Client: My target is 30S ribosomal protein S15: MATLYGRGKGKARSHPPKQEKPYWVKLSPKEVEEIVVKLAKEGMDSARIGLVLRDSYGIPSVKAITGKKIQKILAENNINVQSLELIALRKKAKALAKHLEKNKKDMTAKRGLQLTEEKIRRLEKYYARKKSKVSGISR

My starting antibody Fv: VH: QVQLQQSAAELARPGASVKMSCKASGYNFAIYLMHWIKQRPGQGLEWIGYILPIVGLTEYNQKFRDKTTLTADKSSSTAYMQLSSLTSEDSAVYYCARGEVRYPPFAYWGQGTLVTVSA VL: QAVVTQESALTTSPGETVTLTCRSSTGAVTDRNYANWVQEKPDHLFTGLIGGTSNRVPGVPARFSGSLIGDKAALTITGAQTEDEAIYFCALFYSFTWVFGGGTKLTVL

How does it sit?

Consultant: All structures and binding outcomes here are computed, not measured. H: and L: mark the heavy and light chains, numbered sequentially; unprefixed residues are the target's. H:Y103, L:Y34, L:F93 and L:F96 gather around W24 in a target loop. CDR-H2 lays H:I54 and H:V55 against the helix spanning E34 to L39, while H:I31 and H:R102 reach the stretch from V52 to Y57.

Client: Would I regret ordering H:L57F with L:S95G?

Consultant: Probably; predicted binding gets far worse. H:L57 rests on L27, while L:S95 has no stable contact. The variant finds no reliable placement, leaving the cause unclear.

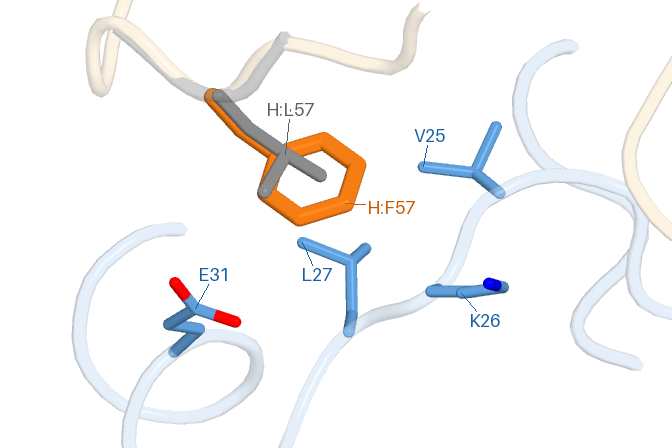
H:L57F near L27 and E31, with the old side chain gray, the new orange and target residues blue. Here and below, any dashes link polar atoms that lie close in one sampled model; only those that persist from model to model count as bonds in the text.

Client: Should I expect H:V55I with L:F96Y to boost binding?

Consultant: Yes, a boost is predicted, making this the current lead. The longer H:I55 keeps E34 and I35 and reaches E31, plausibly covering the helix better. L:Y96 retains W24 through K26 but releases Y23, and H:R102 gains a salt bridge to D55. Neither mutation earns sole credit.

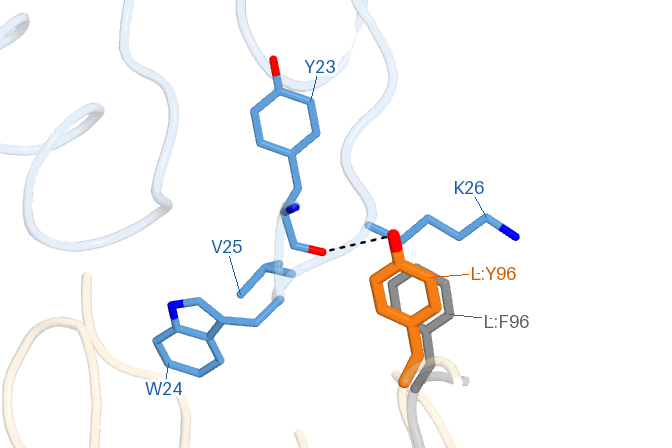
L:F96Y beside Y23, W24, V25 and K26.

Client: How do H:R102Y and L:S95D alter the interaction?

Consultant: It is greatly diminished in the prediction. Tyrosine gives up arginine's salt bridge and backbone hydrogen bond to D55, lying against P16 and G58 instead, perhaps a poor exchange. Position L:95 still makes no lasting contact.

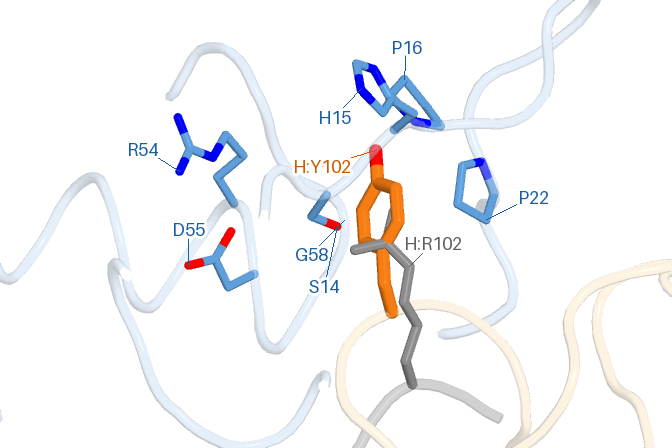
H:R102Y with P16, D55 and G58.

Client: What do H:I31F and H:I55V do to the complex's strength?

Consultant: They weaken it sharply in the model, which settles on no dependable arrangement. H:I31 normally touches V52 and hydrogen-bonds through its backbone to Y57. Phenylalanine may fit poorly there, while valine undoes the extension toward E31.

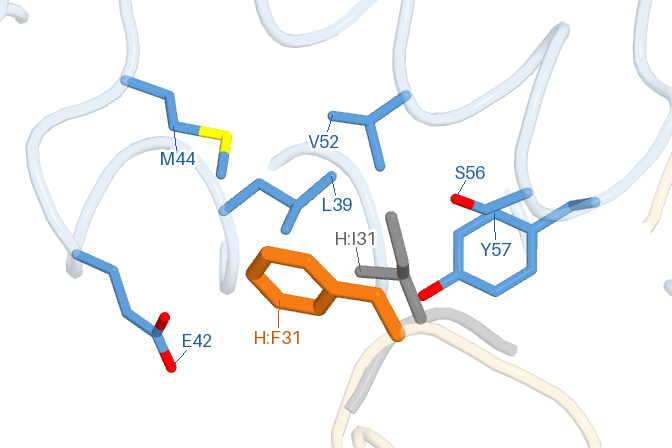
H:I31F near V52 and Y57.

Client: Would you keep or drop H:I55N with L:Y34D?

Consultant: Drop it; predicted binding suffers badly, with no credible docking. H:I55 covers the helix and L:Y34 leans on P22, so polar replacements may sacrifice useful nonpolar surface.

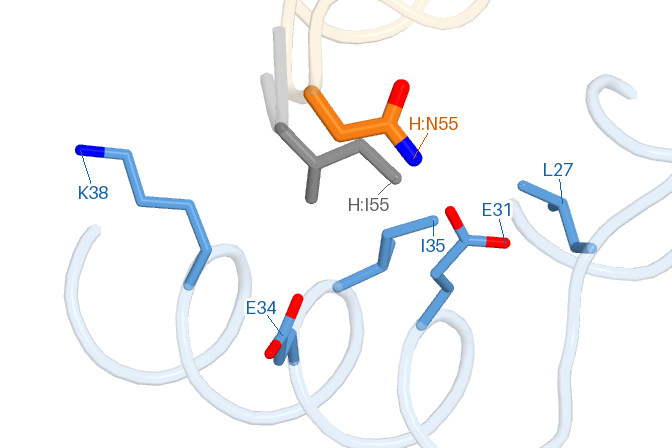
H:I55N beside E31, E34 and I35.

Client: Evaluate H:I31L with H:R102Y: better, worse or equivalent?

Consultant: A far worse binder, computationally. Leucine shifts the branching beside V52, and tyrosine removes the charge paired with D55. Without a trustworthy structure, I can't apportion blame.

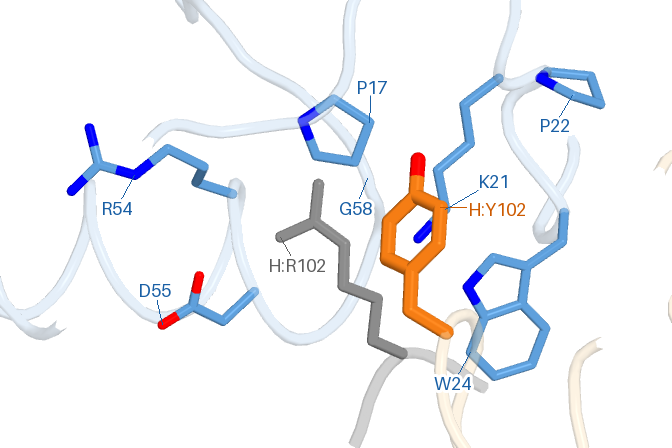
H:R102Y near W24, R54 and D55.

Client: Would I regret ordering H:L57R, H:V101G and H:R102Y together?

Consultant: No, predicted binding improves, and this becomes the current lead. Where leucine only grazed the target, H:R57 forms a salt bridge with E31 and hydrogen-bonds to K26's backbone. H:G101 largely gives up valine's contact with D55.

H:Y102 loses the salt bridge but keeps the backbone bond to D55, hydrogen-bonds with W24, and nestles against W24, V25, Y57 and G58. H:H35, H:Y50 and H:P105 also close on W24. Since this tyrosine appeared in losing variants too, its value seems to depend on its companions.

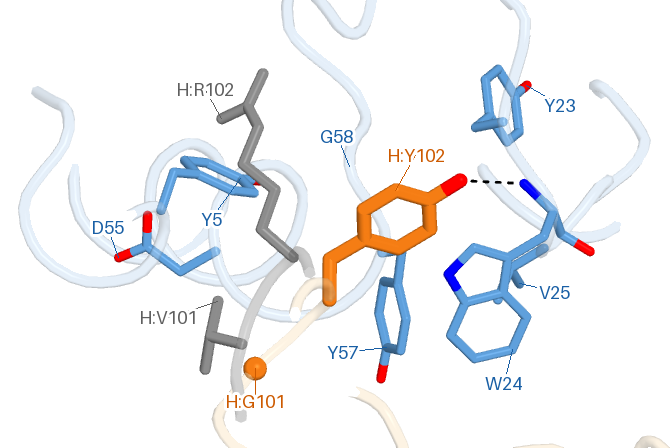
H:R102Y and H:V101G with W24, D55 and Y57.

Client: Should I expect a boost from H:R57Y with H:Y102H?

Consultant: No, expect a steep decline. H:Y57 keeps the K26 bond but cannot pair charges with E31. The smaller H:H102 retains only G58. The binder shifts, and H:H35, H:P105 and L:W98 leave W24, suggesting its enclosure is disrupted.

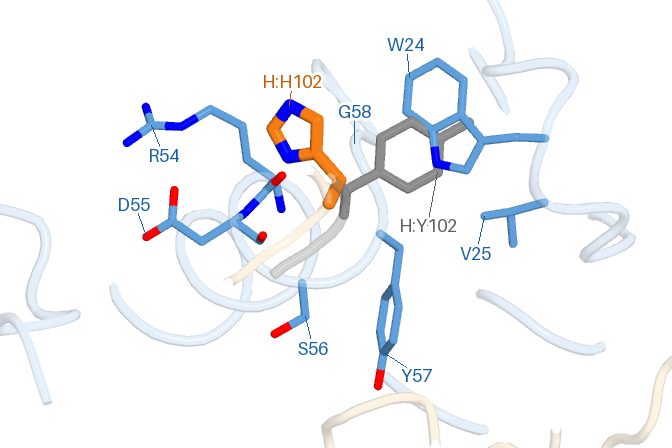
H:Y102H with W24, D55 and G58.

Client: How do H:P104T and L:S95D alter the interaction?

Consultant: The modelled interaction is enhanced, so both carry forward into the current lead. Position H:104 has no consistent contact before or after, and L:D95 merely brushes K26. Charge attraction or altered loop flexibility might help, but the contacts don't explain the gain.

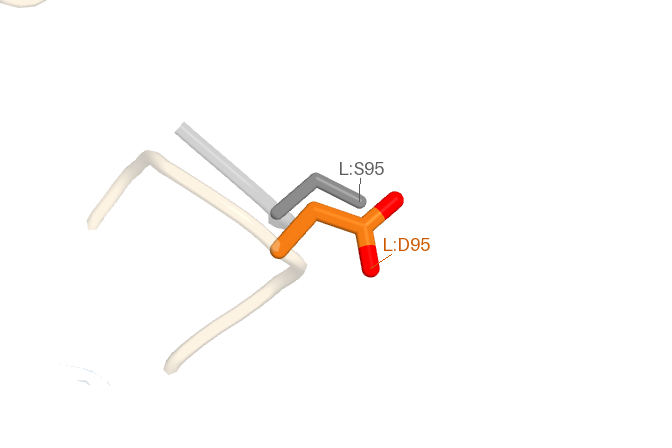
L:S95D, with no target residue close enough to draw.

Client: What do H:I31F and L:D31N do to the complex's strength?

Consultant: They weaken it greatly, by prediction. H:F31 keeps the Y57 bond but leaves V52 for L39, E42 and M44, hinting that the ring doesn't fit isoleucine's spot. L:N31 loses aspartate's faint touch on K21.

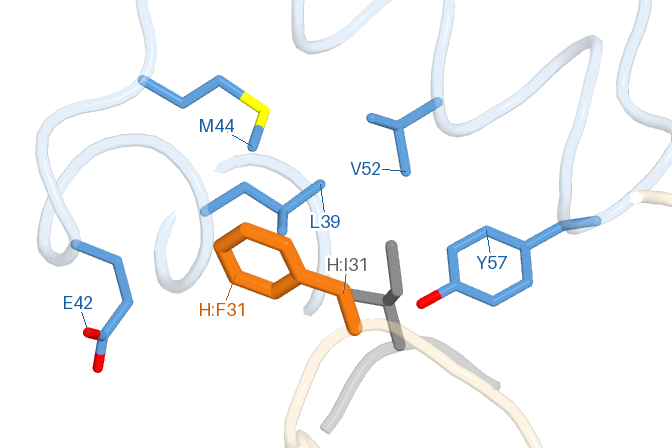
H:I31F among L39, E42, M44 and V52.

Client: Keep or drop H:H35G with L:W98Y?

Consultant: Drop it; computed binding suffers. Both original side chains press on W24, and neither smaller replacement does. The binder moves, gaining a salt bridge from L:R32 to E20, which apparently cannot make up for the thinner wall around W24.

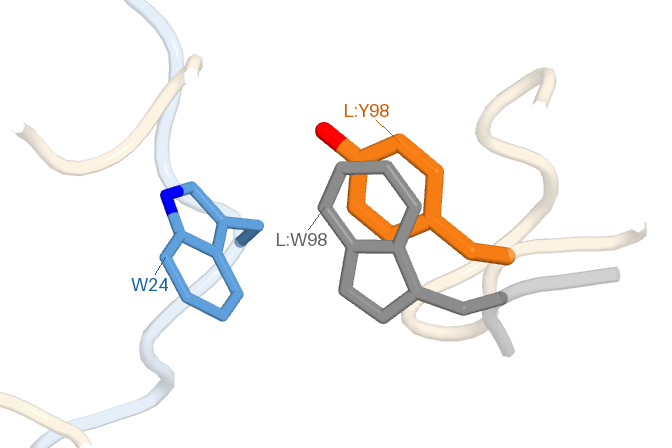
L:W98Y beside W24.

Client: Evaluate H:G101Y with L:R32M.

Consultant: About equivalent in predicted binding, so the current lead stays. H:Y101 rests on D55, which glycine hardly reached, and L:M32 adds K21 to arginine's P22 contact. Meanwhile H:Y102 loses V25, S56 and its bond to W24's backbone. Gains and losses may cancel, and glycine at H:101 looks dispensable.

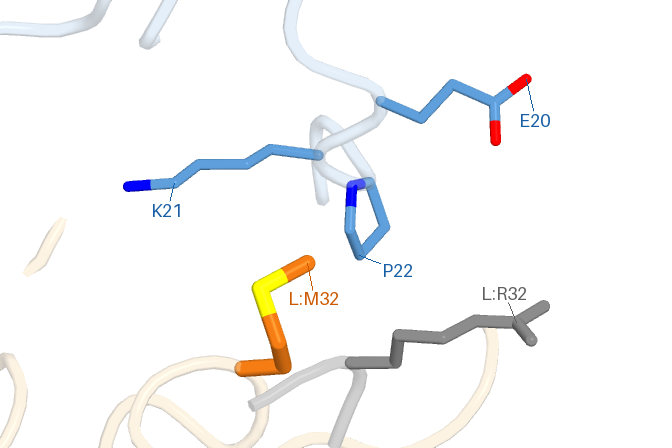
L:R32M beside E20, K21 and P22.

Client: Would I regret ordering H:I54Y with H:Y102N?

Consultant: Probably; predicted binding falls drastically, and no convincing complex emerges. Tyrosine may crowd the site where H:I54 meets K38 and L39, while asparagine lacks the ring that spans W24 to Y57.

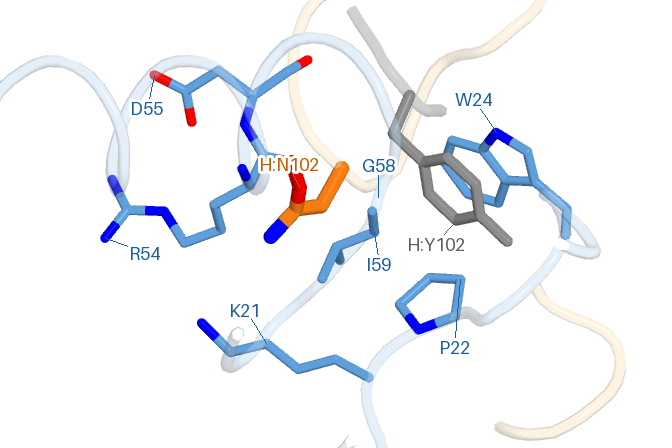
H:Y102N near W24, D55 and G58.

Client: Should H:R57Y with L:Y96W boost binding?

Consultant: No, expect a decline. L:W96 adds Y23 and W24 to its K26 contact, and H:Y57 lies against L27 and E31, still bonded to K26. Both variants with H:Y57 forfeit the E31 salt bridge and fare worse, suggesting the charge matters more than extra packing.

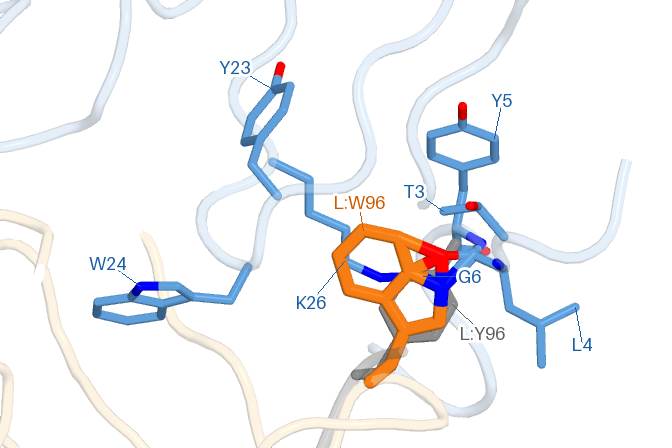
L:Y96W beside Y23, W24 and K26.

Client: How do H:I54T, H:Y103T and H:P105L alter the interaction?

Consultant: It is predicted to be greatly diminished. H:T54 touches I35 and K38 but loses L39 and the backbone bond to K38. H:L105 stays on W24, and position H:103 remains without firm contact. A looser hold on the helix or a reshaped CDR-H3 could be responsible.

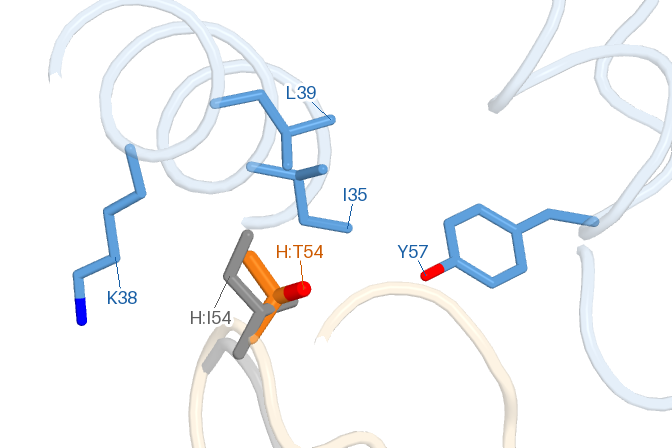
H:I54T beside I35, K38 and L39.

Client: What do H:I31P, H:Y50N and H:Y102W do to the complex's strength?

Consultant: They weaken it in the model. H:P31 keeps V52 and Y57 and adds L39 and S56, but H:N50 abandons W24. H:W102 still packs widely, without tyrosine's hydrogen bonds to W24. As the binder shifts, H:L33 and H:H35 leave W24 too, and H:R57 trades its K26 bond for a possibly repulsive approach to that lysine.

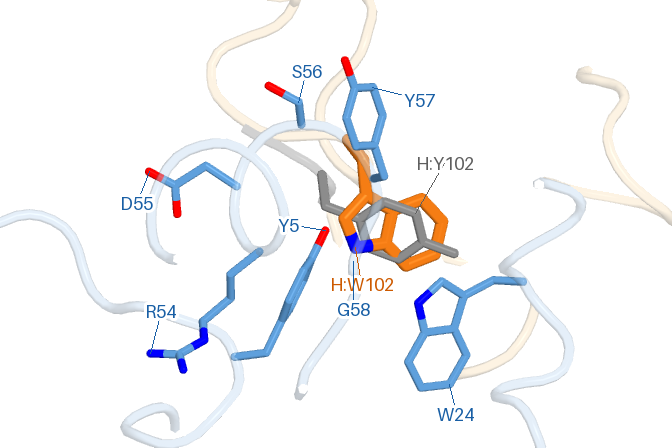
H:Y102W with W24, D55 and Y57.

Client: Which design comes out best?

Consultant: The current lead, with a confidently modelled interface and far better predicted binding than the start. It carries H:V55I, H:L57R, H:V101G, H:R102Y, H:P104T, L:S95D and L:F96Y.

Its sequences: VH: QVQLQQSAAELARPGASVKMSCKASGYNFAIYLMHWIKQRPGQGLEWIGYILPIIGRTEYNQKFRDKTTLTADKSSSTAYMQLSSLTSEDSAVYYCARGEGYYTPFAYWGQGTLVTVSA VL: QAVVTQESALTTSPGETVTLTCRSSTGAVTDRNYANWVQEKPDHLFTGLIGGTSNRVPGVPARFSGSLIGDKAALTITGAQTEDEAIYFCALFYDYTWVFGGGTKLTVL

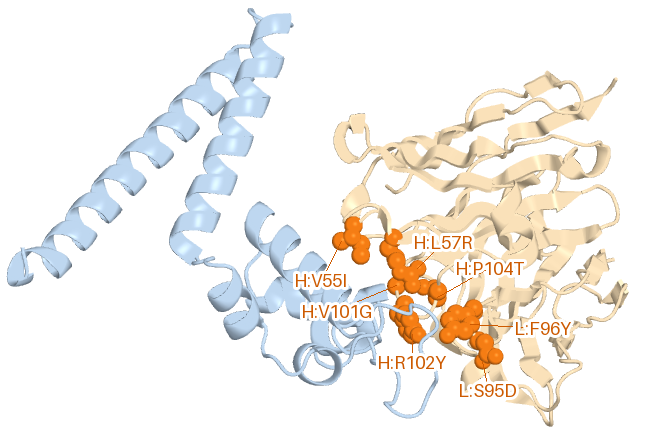
The whole final complex, target pale blue and binder pale orange, with changed side chains as orange spheres.

Client: What does this target want from a binder?

Consultant: The predictions favor enclosing W24 with aromatic and nonpolar side chains: H:L33, H:H35, H:Y50, H:P105, L:Y34, L:F93 and L:W98. In this setting, tyrosine at H:102 supplies both a ring and hydrogen bonding, linking that loop to the stretch from D55 to G58. The helices suit branched aliphatic residues, with isoleucine at H:31, H:54 and H:55, and E31 suits a positive partner at H:57.

They disfavor trimming the wall around W24, putting rings at H:31, H:54 or H:57, placing polar residues at H:54 or H:55, and replacing H:Y102 once it is seated. Because the mutations always come in groups, these individual preferences remain inferences.